Binder side chains at an acidic site on RHD3

A phenylalanine sits on a strand of the cell wall protein RHD3 from Cytospora, beside a loop that mixes greasy and acidic residues. This surface is the site for a helical minibinder of 77 residues.

The target sequence is: MLSNLLSLFLGLSAAVNAFPTLQQRQTTEVTPPKDEEFSLAMSVNGTYVSLTAVANGTGDLVLQSGRLSVYPGTPAYINTTSPTGSDDGYIDAIVFDLTNSSTVKPGLYGLSVADLGELYGVSSDAFAVKDYQEFDFAVSDGAIYHKLTAASQGWFACTDTVNGVASIVLKWGVFGDDGSFPIGCTPTTVIQNFNVPGGATS

The binder starts as: MVEFTEKEKKAARSNQRFIKKFVGGADDFPDAEEDPEAFLESVKERYENDPEFAKKLENKSPPVFEVFKKHFEKLDQ

Co-folded model of the target and the binder:
Amino acid sequence: MLSNLLSLFLGLSAAVNAFPTLQQRQTTEVTPPKDEEFSLAMSVNGTYVSLTAVANGTGDLVLQSGRLSVYPGTPAYINTTSPTGSDDGYIDAIVFDLTNSSTVKPGLYGLSVADLGELYGVSSDAFAVKDYQEFDFAVSDGAIYHKLTAASQGWFACTDTVNGVASIVLKWGVFGDDGSFPIGCTPTTVIQNFNVPGGATS
Amino acid sequence: MVEFTEKEKKAARSNQRFIKKFVGGADDFPDAEEDPEAFLESVKERYENDPEFAKKLENKSPPVFEVFKKHFEKLDQ
Repeated sequence: MLSNLLSLFLGLSAAVNAFPTLQQRQTTEVTPPKDEEFSLAMSVNGTYVSLTAVANGTGDLVLQSGRLSVYPGTPAYINTTSPTGSDDGYIDAIVFDLTNSSTVKPGLYGLSVADLGELYGVSSDAFAVKDYQEFDFAVSDGAIYHKLTAASQGWFACTDTVNGVASIVLKWGVFGDDGSFPIGCTPTTVIQNFNVPGGATS
Repeated sequence: MVEFTEKEKKAARSNQRFIKKFVGGADDFPDAEEDPEAFLESVKERYENDPEFAKKLENKSPPVFEVFKKHFEKLDQ
């Protein structure tokens, strides 16, 4: 019945395979819910910019910003796991739909961040990781939060180089002990942007 | 003999979590919670002797790698 996960990962309405010896999950044909897709955007200097998942020589994809009028951002959707012993509201994976990509290996790539804990004043790229889903996100009023979100740890927009080009990149980071930002970074907010081709209305 | 401050011990624990998630080989290292110096010495040895690990450690997150470099330099004192 369930090609298991056909277009149903938003909300996980298909019989989530019971824990899940899941034989076969890696081979399931997951059809992204095209009509529910959005892209991610972040605030930079009071203006929202799109986020596009791109290769940058380290294996996993990074999230490069672009002007929204030119770059709509990589399509993504939410896949929600069933609540278990860790259902403090952070049960979503943010999944980039790169199934039609001509620039990276086609497939599904999960948003992922590092637990930087006590690395005060340090940042690390947010990654899109192929064939991986991190069910530690939540969406509230269109904003994307991670289970690790705290007063001292969160999203940053940072200067960096992507494929040799000066860019602003989405990172995850920790404030310094003195309240300073990681070098080259400014705190930001990540939101859903539904103005993408075939995306969900509002 | 090198004595690690509490700040340095906390940093070592975060460093181990980073390796577990994004670099790999987490089971190969002593527990940084129990013995942060042993953890950092083991990472330094792996860094010096495994080019693939070293490339990942250097490049996955340069700011995190800078923390490792400071630890490695302290171990050499």

All structures here are computed, and the effects described come from assessing their modelled interfaces, not from measurement. Each design makes substitutions in the parent sequence, the best binder so far, and is compared with it.

The first design is K7R+S14T, in helix 1, where K7 forms a salt bridge with target D177 and S14 rests on target L119. The result is a predicted gain, and both substitutions are kept. R7 retains the bridge and adds packing on target Y120, while T14 packs on target L116 and L119 and hydrogen-bonds to target E118. Either may help by covering more nonpolar surface.

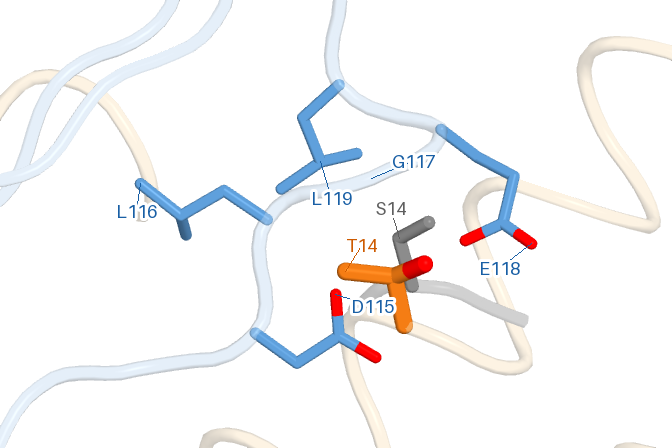
S14T beside target D115, L116, G117, E118 and L119, with the old side chain gray, the new one orange and the target blue. The close-ups each come from a single predicted structure, whose polar contacts are dashed; only those that persist from model to model count as bonds in the text.

In R17K+P63E, the outgoing arginine pairs with target D115 and E118, and the proline, in helix 4, grazes target V122 and S123. A predicted gain follows, so both enter the parent sequence. K17 holds only the D115 bridge. E63 packs on target S123 and bridges to target K171, which plausibly offsets its closeness to the like-charged target D160 and the loss of binder S61's contacts.

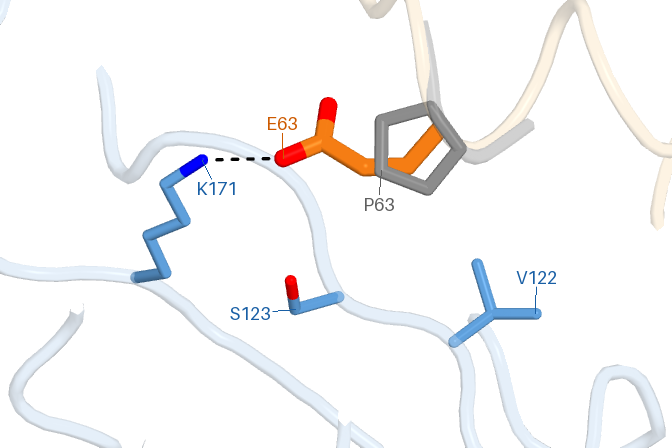
P63E with target V122, S123 and K171.

F22Y+E63I alters that glutamate and a helix 1 phenylalanine lying against target S112, V113, A114 and F127. The predicted loss is large. No reliable pose emerges, so the cause is uncertain: the added hydroxyl may suit the patch poorly, and isoleucine cannot pair with target K171.

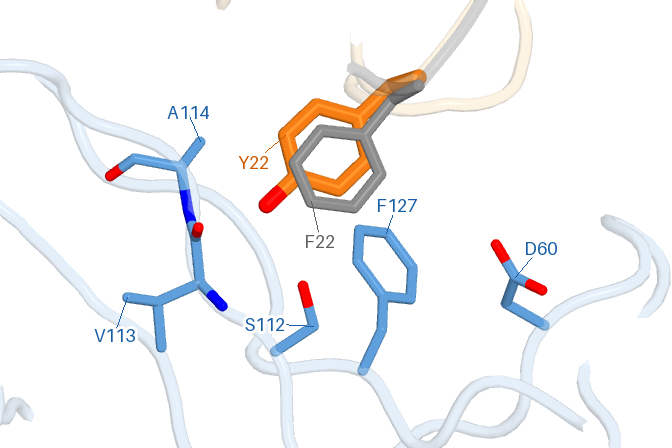
F22Y overlaid on the earlier pose, with target D60, S112, V113, A114 and F127.

R13Q+H71F replaces residues in helices 1 and 4 that have no stable contact with the target. It brings a predicted gain and is carried forward. Neither new side chain engages the target either. Binder E63 no longer sits close to target D160, but the contacts offer no direct explanation.

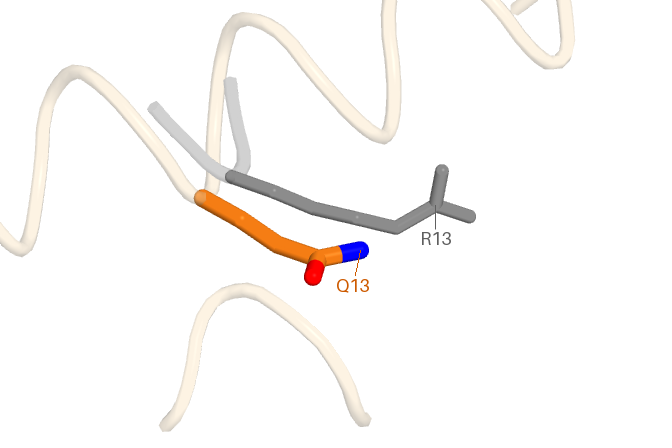
R13Q, with no target residue near enough to draw.

D27E lengthens a binder loop residue that also lacks a steady contact. The prediction is essentially unchanged, and D27 stays. The glutamate likewise finds no partner, as might be expected of a conservative change away from the interface.

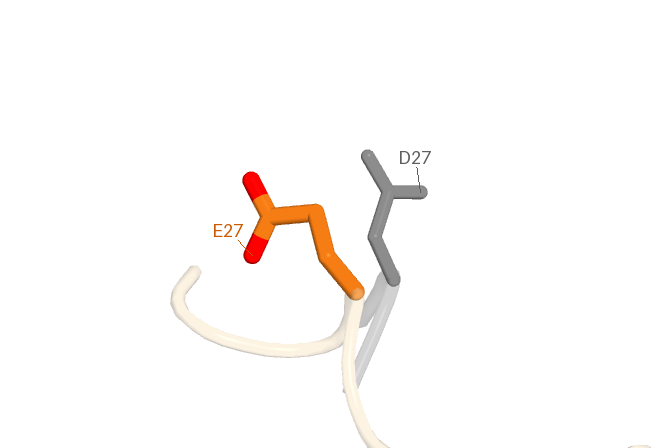
D27E, with no target residue within drawing range.

K21Y+F22S removes the phenylalanine together with a helix 1 lysine that bridges to target E134 and hydrogen-bonds to target S112 and the backbone of V113. This gives a large predicted loss. The pose shifts, leaving Y21 just brushing target Y132 and S22 just brushing target D60, and binder E63 loses its bridge. Giving up both polar anchoring and ring packing probably unsettles the whole interface.

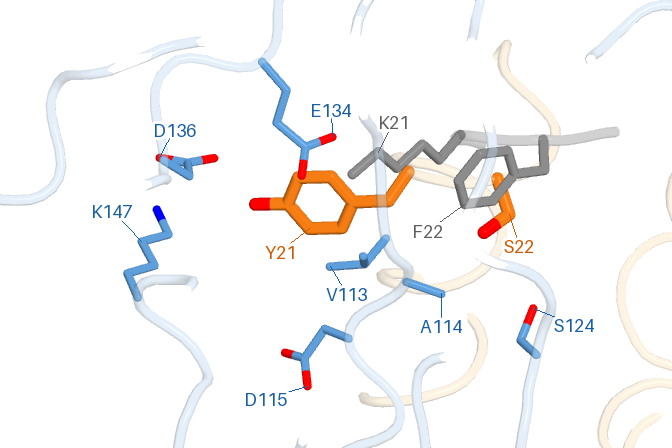
K21Y+F22S with target V113, A114, D115, S124, E134, D136 and K147.

T14I+F22H changes the threonine on target L116 and L119 and the ring on the F127 patch. A large loss is predicted, and the complex cannot be modelled with confidence. Histidine may be too polar here, or isoleucine too bulky for the threonine's place.

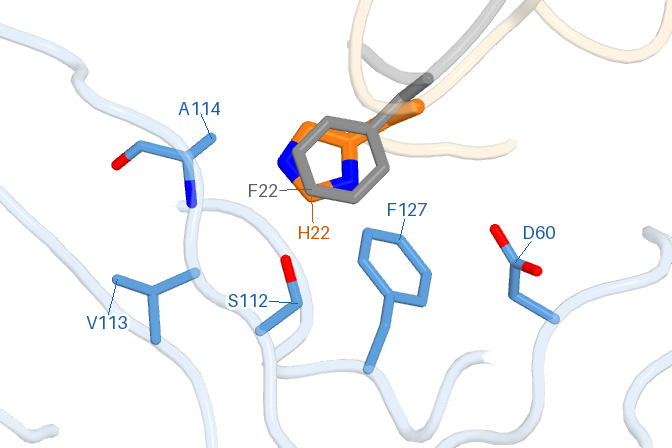
F22H with target D60, S112, V113, A114 and F127.

K21T+F22V puts short, branched side chains in place of the lysine bound to target E134 and its aromatic neighbour. The outcome is a predicted loss. The binder adopts a different pose, with T21 on target V129 and V22 making no lasting contact, perhaps because neither reaches the original partners.

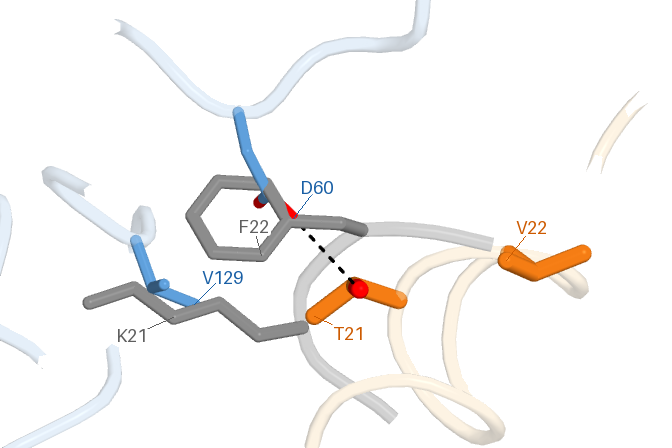
K21T+F22V with target D60 and V129, the old binder overlaid on the new pose.

K21H changes only the lysine that links target S112, V113 and E134. It too comes out as a predicted loss. H21 packs on target Y132 and binder V67 picks up target L119, but these contacts apparently cannot replace a salt bridge and its accompanying hydrogen bonds.

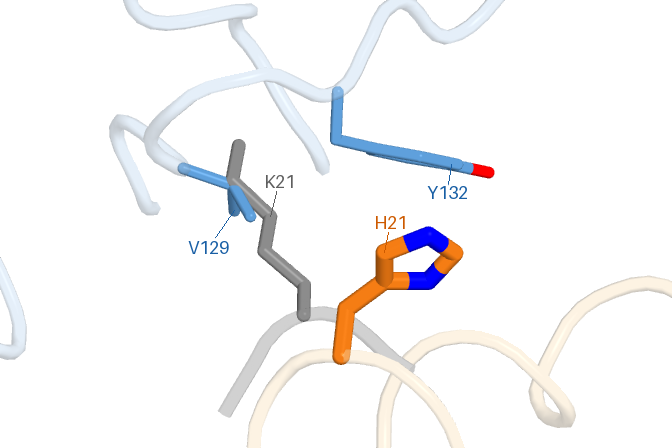
K21H with target V129 and Y132, the old binder overlaid on the new pose.

K21F exchanges the same lysine, with its three polar partners, for a hydrocarbon ring. Here the predicted loss is large, and no dependable pose is found. Phenylalanine offers neither charge nor a hydrogen-bond donor, both of which this spot seems to need.

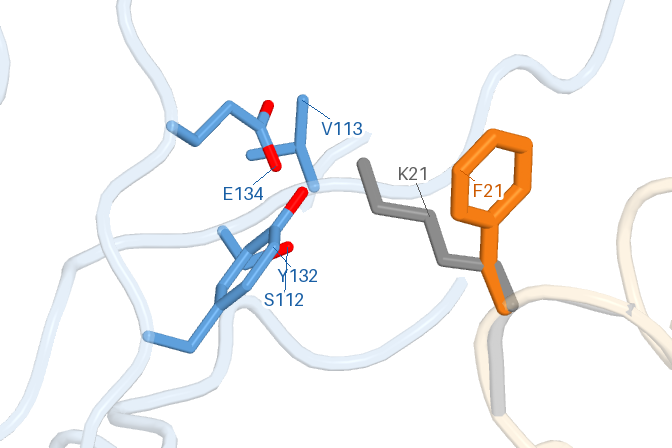
K21F overlaid on the earlier pose, with target S112, V113, Y132 and E134.

In N59D+E63F, the helix 3 asparagine only skims target T58, whereas the glutamate contacts target S123 and K171. The pair produces a large predicted loss. D59 still skims T58, F63 packs on target I183, and binder K60 loses its packing on target D60. The missing K171 bridge is a likely cause, although extra negative charge near an acidic surface could contribute.

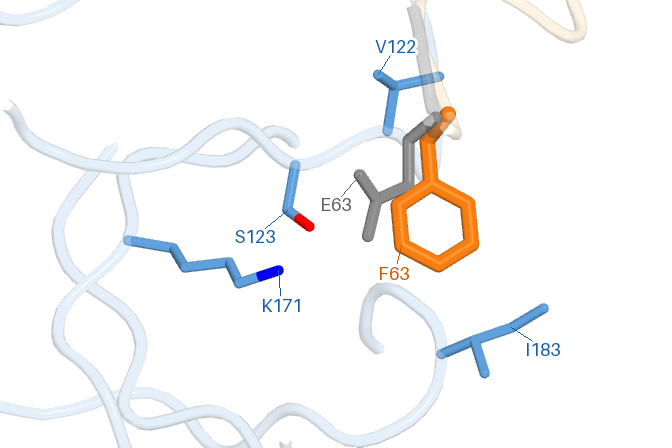
E63F with target V122, S123, K171 and I183.

K10R+K21R preserves charge at two lysines, one glancing off target E118 and the other bridging to target E134. The prediction is a large loss. R10 packs on E118, while R21 keeps the hydrogen bond to target S112 and packs on target Y132, but loses V113 and E134. This suggests that lysine's compact tip matters at position 21, though R10 may share responsibility.

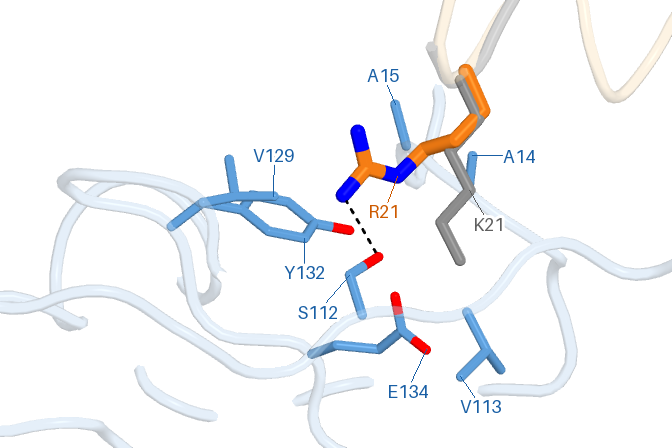
K21R with target A14, A15, S112, V113, V129, Y132 and E134.

K17N+K60V neutralizes two lysines. K17 pairs with target D115, and K60, in helix 3, bridges to target D60, hydrogen-bonds to the backbone of target T58 and packs on target F127. A large predicted loss results. N17 has no steady partner and V60 keeps only F127, so the removal of two salt bridges is the probable reason.

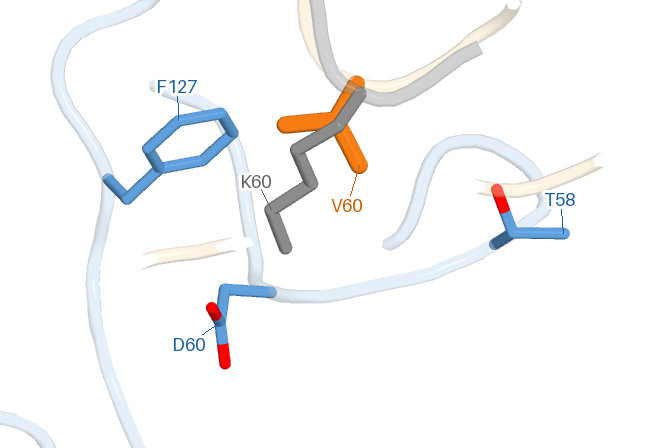
K60V with target T58, D60 and F127.

N15L replaces a helix 1 asparagine in marginal contact with target L119. It yields a predicted gain and joins the parent sequence. The leucine's contact is just as marginal, and binder E63 again lies near target D160, so the contacts leave the gain unexplained. Leucine's greater preference for helices is one possibility.

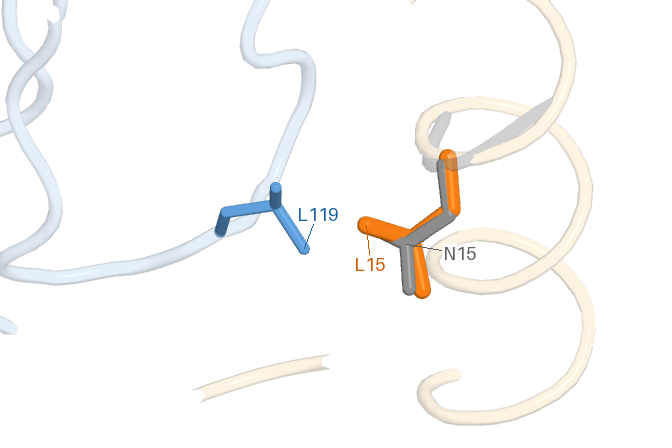
N15L beside target L119.

R7K+F22N changes the arginine on target Y120 and D177 and the phenylalanine on the F127 patch. The predicted loss is large. K7 keeps the bridge but loses Y120, and N22 makes only faint contact with target A114. Reduced packing at both positions probably accounts for it.

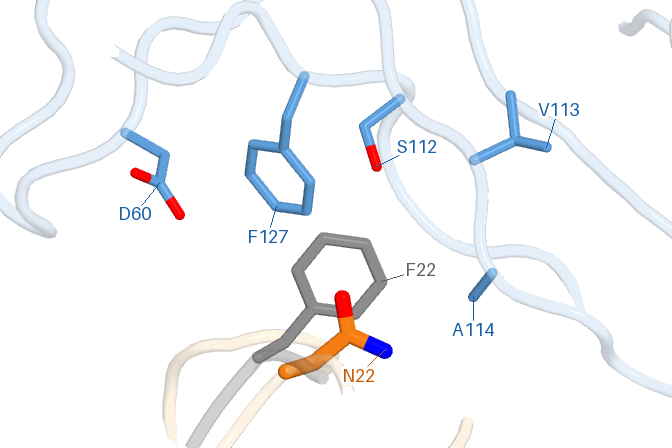
F22N with target D60, S112, V113, A114 and F127.

The best design overall carries K7R+R13Q+S14T+N15L+R17K+P63E+H71F. It shows a large predicted gain over the start, with a confidently modelled interface.

Its sequence is: MVEFTEREKKAAQTLQKFIKKFVGGADDFPDAEEDPEAFLESVKERYENDPEFAKKLENKSPEVFEVFKKFFEKLDQ

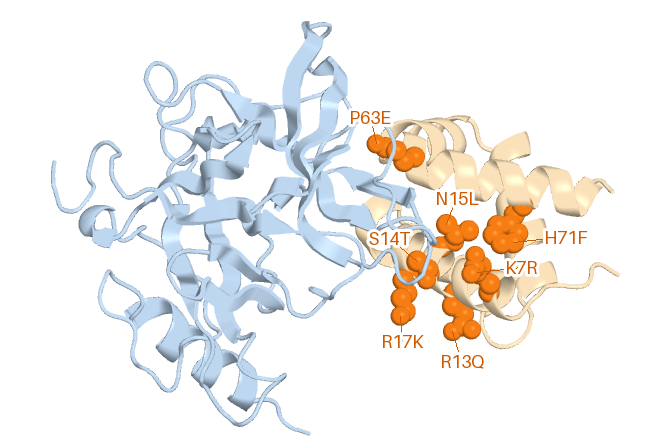
The final complex, with the target pale blue, the binder pale orange and side chains that differ from the start as orange spheres.

The predictions favor a binder that meets this target's acids with positive charge: R7 for target D177, K10 for E118, K17 for D115, K21 for E134 and K60 for D60. The evidence is clearest for binder K21, whose amino group also serves target S112 and V113. The basic target K171 is matched by glutamate at binder position 63. Packing comes from binder T14 on target L116 and L119, binder F18 on target A114, and binder F22 on the patch formed by target S112, V113, A114 and F127. Every design lacking F22 is a predicted loss, although each also carries a second substitution. The models therefore argue against smaller or more polar residues at 22, against rings, short side chains or even arginine at 21, and against trading salt bridges for hydrophobic contact.